# Reading a nanobody interface on an NTF2-like protein

What is the target? It is a nuclear transport factor 2 family protein from *Paenibacillus*, and the sequence shown may be one domain of it. Proteins of this family share a small, cone-shaped fold in which helices pack against a curved sheet.

Target sequence: MAQNDIEAGLPQTIRDFFRASNAHRTEDLLACFADNGEVLDDGGRYEGRDMIRAWSGQNYIGARVHAEPIGMEPREGEWAVQVDITGDYPGGPYRFWFCFTLDQGRISKLEIMEVSA

What does the site look like? It is both acidic and aromatic. Asp41, Asp42, Asp88 and Glu114 supply negative charge, while Tyr89, Tyr94 and Phe96 offer broad aromatic faces. Gln58 and Asn59, at a helix, add polar groups, with small Gly62 and Ala63 close by in sequence.

The binder is a nanobody, a single antibody domain that usually reaches its target through three loops: CDR1, CDR2 and CDR3. Its residues are numbered sequentially along the chain.

Starting design: QVQLVESGGGLVQAGGSLKVSCAASGRTFPLYAVAWFRQAPGKEREFVSGINIRGDTKYADSVKGRFTISRDNTKNTVSLQMDSLKPEDTAVYYCAAVRLAVFITELPEGYHYWGQGTQVTVSS

Predicted complex (target, then binder):
């Protein structure tokens, strides 16, 4: 058995985010965000926990994703995590950047971007 | 970050058939729910049909039984086969997309990307 070296390099809040994502536990996912946190995904902006809940139910947990971190680049208060996504739909995995900004140990911004070919 | 281009519009006699297609750019197109909307002159844009990432479909009552939506993820296309066409089907047909949507919303605001449209004209 090998430890997940990517997970060991991530802040606890981001590890909790992926755990909640993969357990499909919406309220645990929301608890990872600051009260005024936001998600930027595919041209949409979802600010605050109610909007993030809607985004997750429509575009993330609702599609029953499995998000596997496969690489990361930490920066000052920011983490760019490369993630393989599969879900309850044909095809995949599909690769994205999940770029987290943390504020006081909570996610203040998550931006999801496609990995360019 | 998907670009959508409609094609296949044209002039057809009432009772005839026409197929319109929505071609998409990008490797992640299979993750997009796609819907067709239409807009006739002087009218509001209205939902016609949608298909989600699982292949589930939805149709407006006015087209149910006459129109069939399908997708081909290997060609990055969504098509709308329109049979038994009527003059009231005359409109510009738009395809629209949103990523990872399971629920097929009939509201235009639920879609993030739009094509420029293709004209369908049904003559009597």
């Amino acid at each position: 058995m090998a430890q997940n070296d990517i997970e060991a390099g991530l802040p606890q809040t981001i590890r909790d985010f992926f755990r909640a994502s993969n357990a499909h536990r919406t309220e645990d996912l929301l608890a990872c965000f600051a009260d005024n946190g936001e998600v930027l995904d595919d041209g949409g902006r979802y600010e605050g926990r109610d909007m993030i809940r809607a985004w997750s139910g429509q575009n993330y947990i609702g599609a029953r994703v499995h998000a596997e971190p496969i690489g990361m680049e930490p920066r000052e208060g920011e983490w760019a995590v490369q993630v393989d996504i599969t879900g309850d739909y044909p095809g995949g995995p599909y690769r994205f950047w999940f770029c987290f900004t943390l504020d006081q140990g909570r996610i203040s911004k998550l931006e999801i971007m496609e990995v360019s070919a | 970050q998907v670009q959508l281009v409609e094609s296949g519009g044209g002039l057809v006699q009432a009772g005839g058939s026409l197929k319109v297609s929505c071609a998409a750019s990008g490797r992640t197109f299979p993750l997009y729910a796609v819907a067709w909307f239409r807009q006739a002159p002087g009218k509001e844009r209205e939902f016609v049909s949608g298909i989600n990432i699982r292949g589930d479909t939805k149709y407006a009552d006015s087209v149910k039984g006459r129109f069939t939506i399908s997708r081909d993820n290997t060609k990055n296309t969504v098509s709308l086969q329109m049979d038994s066409l009527k003059p009231e089907d005359t409109a510009v047909y738009y395809c629209a997309a949103v990523r990872l949507a399971v629920f097929i919303t009939e509201l235009p605001e639920g879609y993030h990307y739009w094509g420029q449209g293709t004209q369908v004209t049904v003559s009597s």

Structures and outcomes here are all computed, not measured: plausible, but untested at the bench. Each variant is compared with the working design, the best one so far.

## CDR3 at the acidic patch

**Q:** What happens with R99Y/F103L, two replacements in CDR3?

A: The variant is predicted to be severely damaging, and the working design stays as it is. The old Arg99 forms salt bridges with the target's Asp41, Asp42 and Glu114, and Phe103 makes a backbone hydrogen bond to Gln58. For the variant, the model finds no placement reliable enough to read new contacts from. Losing a positive charge that faces three acids is a likely contributor, but the two replacements are not separated.

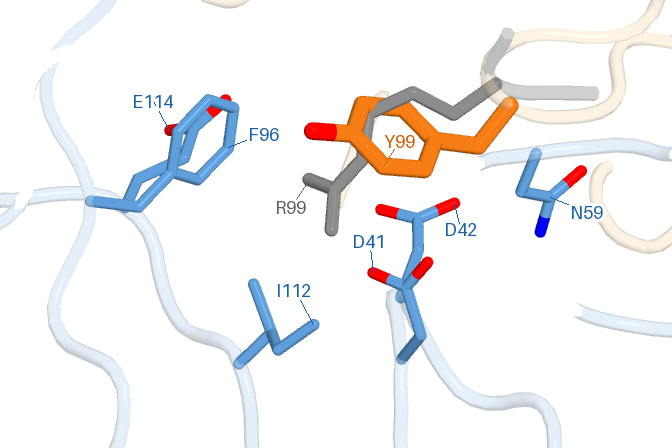
R99Y in close-up, with the old side chain in gray, the new one in orange, and target residues including Asp41, Asp42 and Glu114 in blue. The close-ups each come from a single predicted structure, whose polar contacts are dashed; the text goes by what most predictions agree on, which may be fewer bonds.

**Q:** And R99V/L100T, which puts a smaller nonpolar residue at 99 and a polar one beside it?

A: This variant ranks worse, so it is set aside. Val99 still touches Asp42, but the salt bridges are gone. Thr100 keeps Leu100's contact with Asn59 and loses the one with Tyr89. Val102 gains contacts with Gln58 and Gly62, while His112 loses its hydrogen bond to the backbone of Asp42. Valine has no charge to offer the acids, which probably matters, though Thr100 may share the blame.

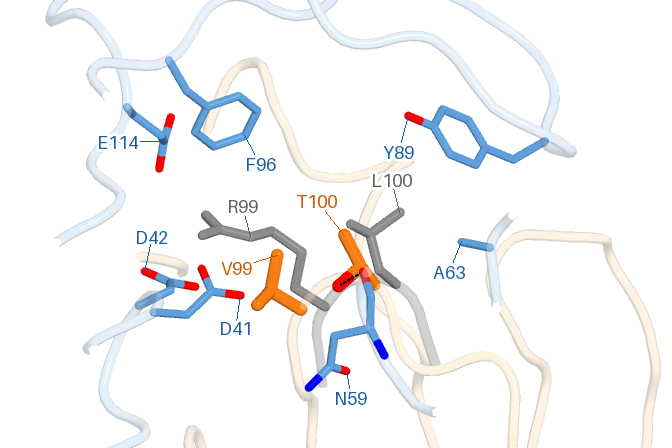
R99V and L100T in close-up, with target residues including Asp41, Asp42, Asn59 and Tyr89.

**Q:** What does F103Q do on its own, swapping an aromatic CDR3 side chain for a polar one?

A: It is predicted to improve binding, and Gln103 joins the working design. The contacts do not explain why: Phe103's backbone hydrogen bond to Gln58 disappears, and Gln103 has no steady contact in its place. The one visible gain is next door but one, where Leu100 now also touches Ala63.

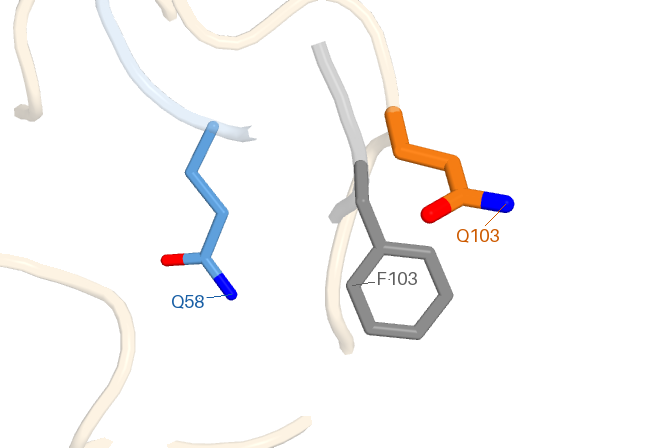
F103Q in close-up, beside the target's Gln58.

## CDR2 and CDR3 at the helix

**Q:** Now four replacements together, A33S/R54Q/L100I/A101G, one in CDR1, one in CDR2 and two in CDR3. Better or worse?

A: The variant ranks better, and all four replacements are carried forward. Residue 33 has no steady target contact before or after. Gln54 keeps the hydrogen bond that Arg54 made to the backbone of Asp88. Ile100 holds Asn59 but gives up Ala63, Val65 and Tyr89. Gly101 and Val102 both gain backbone hydrogen bonds with Gln58, and Gly101 adds one to Asn59, while Arg99 loses its own backbone bond there. The new backbone bonds may outweigh the lost nonpolar contact, but no single replacement can claim the credit.

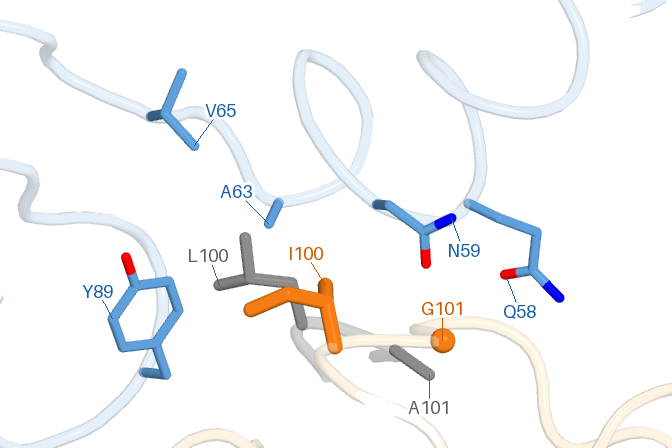
L100I and A101G in close-up, with target residues including Gln58, Asn59 and Tyr89.

**Q:** What of I53T/R99Y/I100L/G101S, one replacement in CDR2 and three in CDR3?

A: It is predicted to impair binding badly, and none of it is kept. Tyr99 lies against Asp41, Asp42 and Asn59, yet Arg99's salt bridges are lost. Leu100 regains Tyr89. Thr53 has only a marginal hold on Tyr89, Ser101 loses Gly101's backbone hydrogen bonds, and Val102 loses its own with Gln58. Tyrosine can touch the acids but cannot balance their charge, a plausible part of a result that four replacements share.

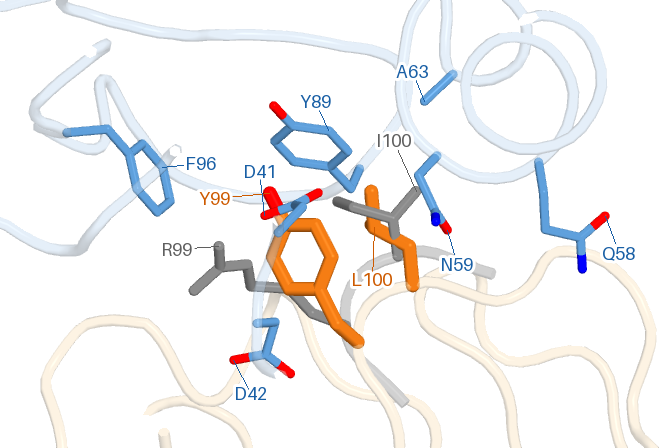
R99Y and I100L in close-up, with target residues including Asp41, Asp42, Asn59 and Tyr89.

## CDR1 at the aromatic strands

**Q:** Could a second arginine help? Consider Y32R/G101Q, in CDR1 and CDR3.

A: The variant ranks far worse, and the working design is unchanged. Tyr32 hydrogen-bonds to Asp42 and rests against it, and Gly101 makes backbone hydrogen bonds with Gln58 and Asn59. The variant has no dependable modelled placement, so what replaces these contacts is unknown. A positive charge near Asp42 might look attractive, so simple charge matching does not account for the result.

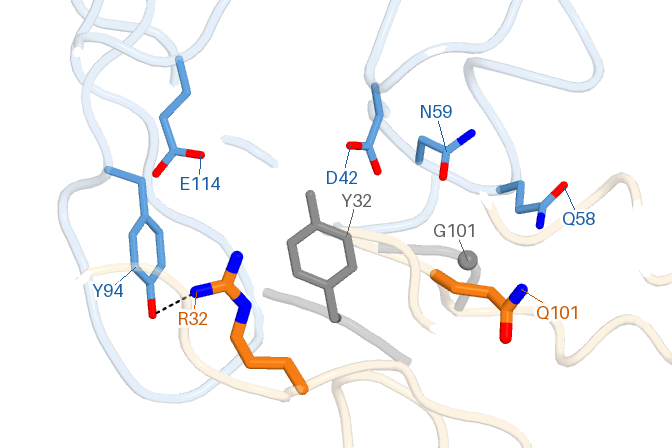
Y32R and G101Q in close-up, with target residues including Asp42, Gln58 and Asn59.

**Q:** What if L31N, alone, makes a nonpolar CDR1 position polar?

A: It is predicted to be strongly damaging, and Leu31 stays. Leu31 packs against Tyr89, Tyr94 and Phe96. Asn31 keeps only Tyr89 of these, though it gains a hydrogen bond to the backbone of Pro90. Elsewhere, Gln1 loses a backbone hydrogen bond to Glu114, and Arg99 its salt bridge there. A polar side chain is probably a poor match for this aromatic surface, and here no other replacement clouds the comparison.

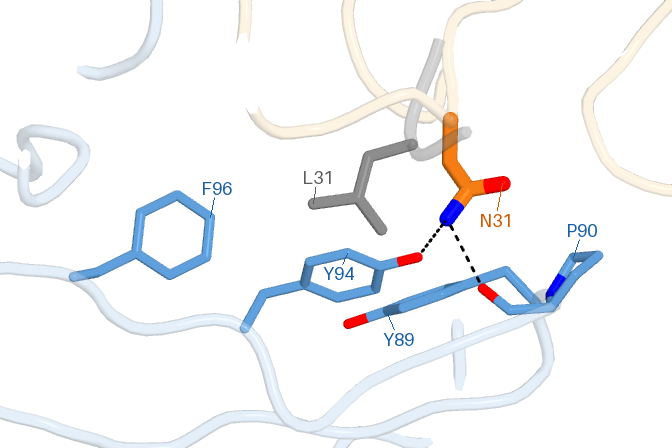
L31N in close-up, with the target's Tyr89, Pro90, Tyr94 and Phe96.

**Q:** And R27Y/G101N, at the start of CDR1 and in CDR3?

A: This ranks far worse and is not adopted. Arg27's hydrogen bond to the backbone of Val115 gives way to Tyr27's packing on Tyr94 and Ala117. Asn101 keeps the backbone hydrogen bonds that Gly101 made. Tyr32 gains a hydrogen bond to Glu114, but Gln1 and Tyr113 each lose one to Asp42, and Val102 leaves Gly62. The weakened hold on Asp42 may contribute, though the contacts hardly explain so large a drop.

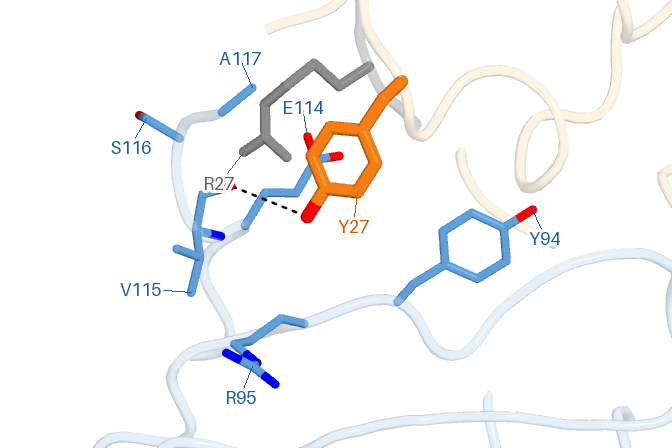
R27Y in close-up, with target residues including Tyr94, Val115 and Ala117.

**Q:** Next comes T28L/I53T, which makes CDR1 more nonpolar and CDR2 more polar. Which way does it go?

A: It is predicted to be advantageous, and both replacements enter the working design. Thr28 hydrogen-bonds to Glu114; Leu28 gives that up but packs on Tyr94 and Phe96 as well as Glu114. Thr53 keeps Ile53's contact with Tyr89, and Ile100 now reaches Tyr89 too. Gln54 trades its hydrogen bond to the backbone of Asp88 for packing on that residue, and Val102 loses Gly62. Leucine's nonpolar surface plausibly suits the aromatic pair, but the share owed to each replacement is unknown.

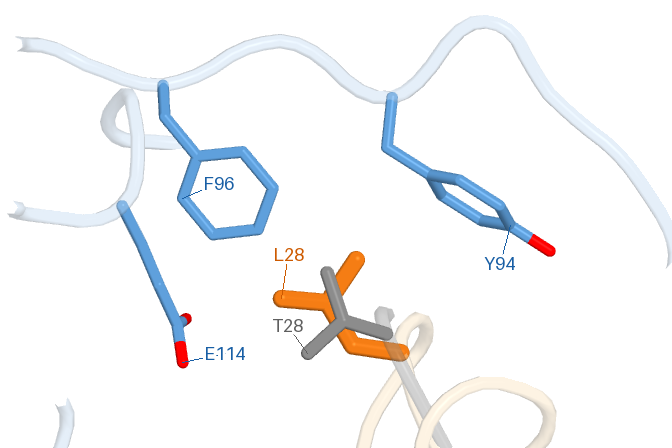
T28L in close-up, with the target's Tyr94, Phe96 and Glu114.

**Q:** Does lysine fare differently from arginine at position 32? The variant is Y32K/G101S.

A: It is predicted to impair binding greatly, so Tyr32 and Gly101 remain. Again there is no trustworthy placement, and the fate of Tyr32's contacts with Asp42, or of Gly101's backbone bonds with Gln58 and Asn59, cannot be read. Lysine is also positive, so charge alone once more fails to predict the outcome, and Ser101 may be partly responsible.

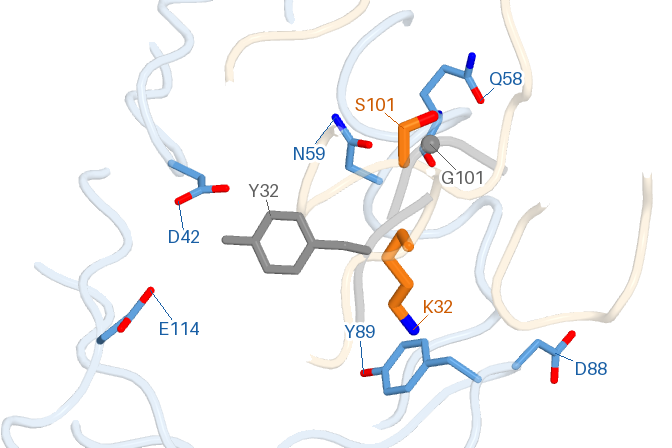
Y32K and G101S in close-up, with the variant laid onto the earlier design's pose, near target residues including Asp42, Gln58 and Asn59.

## Three loops around one site

**Q:** What follows from L28V/Q54M/V102T/Y113F, four modest replacements spread over all three loops?

A: The variant ranks far worse, and all four are dropped. Val28 keeps Tyr94 but loses Phe96 and Glu114. Met54 still packs on Asp88. Thr102 adds a hydrogen bond to the backbone of Gln58 but leaves Ala63. Phe113 still packs on Asp42 without either of Tyr113's hydrogen bonds to it. Gln1 loses its backbone bonds to Asp42 and Glu114, and Thr53 lets go of Tyr89. Phenylalanine lacks tyrosine's hydroxyl, a likely cost beside an acid, but the blame cannot be divided.

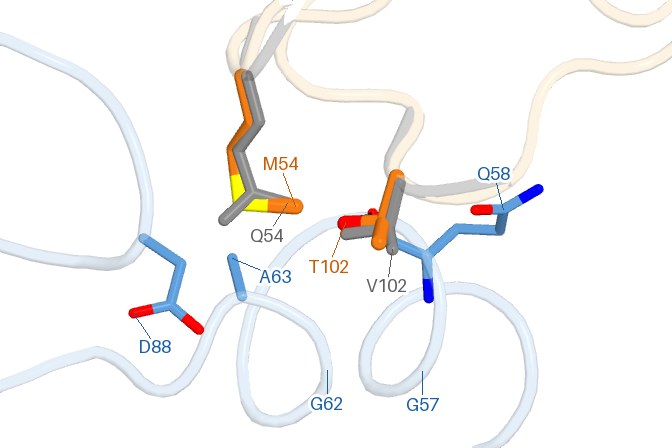
Q54M and V102T in close-up, with target residues including Gln58, Ala63 and Asp88.

**Q:** Would Q103Y, by itself, bring something useful back to CDR3?

A: It is predicted to be tolerated, ranking level with the working design, which keeps Gln103. The backbone hydrogen bond to Gln58 is present either way. Tyr103 also packs on Gln58, but this extra contact seems to add little.

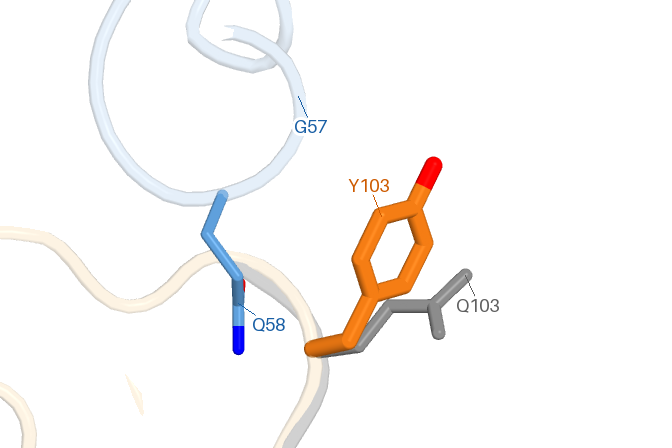
Q103Y in close-up, with the target's Gly57 and Gln58.

**Q:** Can tyrosine serve where asparagine was tried? Here P30L/L31Y changes two neighbors in CDR1.

A: It is predicted to be highly damaging, and Pro30 and Leu31 stay. Position 30 has only marginal contact with Pro90 and Tyr94 in both designs. Tyr31 keeps Tyr89 and Tyr94 and gains a hydrogen bond to Glu114, but loses Phe96. Leu28 also loses Tyr94, and Gln1 its backbone bonds to Asp42 and Glu114. The larger, more polar tyrosine may disturb the nonpolar packing, with Leu30's part unresolved.

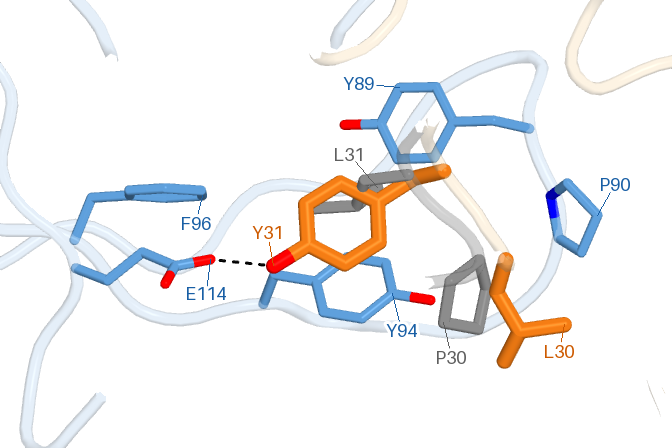
P30L and L31Y in close-up, with target residues including Tyr89, Tyr94, Phe96 and Glu114.

**Q:** How does I100L/Q103F, a pair in CDR3, compare?

A: It ranks worse and is not carried forward. At the changed positions nothing is lost: Leu100 keeps Asn59 and Tyr89, and Phe103 keeps the backbone bond to Gln58 while also packing on it. The losses lie elsewhere, in Thr53's contact with Tyr89 and Arg99's salt bridge with Glu114. How the replacements cause them is not clear from the contacts.

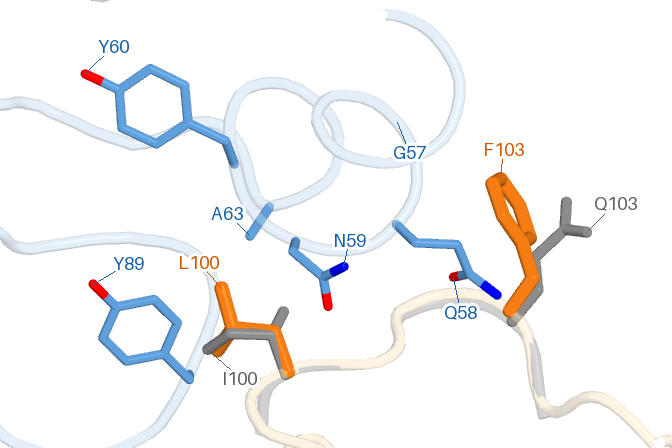
I100L and Q103F in close-up, with target residues including Gln58, Asn59 and Tyr89.

**Q:** Finally, what about Y32R/T53F, in CDR1 and CDR2?

A: The variant is predicted to be severely damaging, and Tyr32 and Thr53 are retained. Tyr32's hydrogen bond to Asp42 and Thr53's packing on Tyr89 are the contacts at stake, but no credible placement shows what becomes of them. An aromatic residue near Tyr89 could have seemed a good match, so the contacts leave this result unexplained.

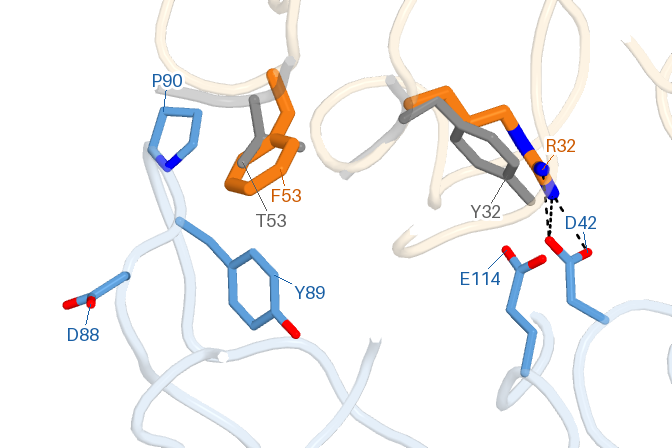
Y32R and T53F in close-up, with target residues including Asp42, Asp88 and Tyr89.

## The best design overall

The best design is the working design that took up T28L/I53T, on top of F103Q and A33S/R54Q/L100I/A101G. It ranks far better than the starting design, and its modelled interface is confident.

Final design: QVQLVESGGGLVQAGGSLKVSCAASGRLFPLYSVAWFRQAPGKEREFVSGINTQGDTKYADSVKGRFTISRDNTKNTVSLQMDSLKPEDTAVYYCAAVRIGVQITELPEGYHYWGQGTQVTVSS

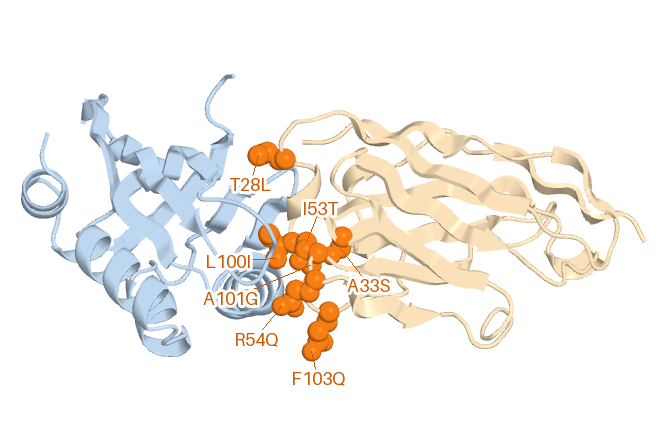
The whole final complex, with the target in pale blue, the binder in pale orange, and side chains that differ from the start as orange spheres.

## What this target wants from a binder

The predictions favor a positive charge facing Asp41, Asp42 and Glu114. Arg99 fills that role, and every variant without it ranks worse, though always with other replacements present. Around Asp42, they favor tyrosines that can hydrogen-bond: Tyr32 and Tyr113. Arginine or lysine at 32 and phenylalanine at 113 appear only in poor variants, again never alone.

Against Tyr89, Tyr94 and Phe96, the predictions favor leucine at 31. Asparagine there is damaging by itself; tyrosine fails alongside a second change. Leucine at 28 looks suitable too, while Thr53 sits acceptably by Tyr89 in the best design.

At Gln58 and Asn59, the binder's backbone does much of the work. Gly101 is the favored choice, since serine, glutamine and asparagine all occur in much worse variants, but none was tested alone. Position 103 is more forgiving: glutamine improves on phenylalanine, and tyrosine does about as well as glutamine.

What should be avoided? Chiefly, giving up the charge at 99 or putting a polar side chain at 31. It is also unwise to judge a replacement by its own new contacts, because several poor variants gain contacts where they change and lose them elsewhere.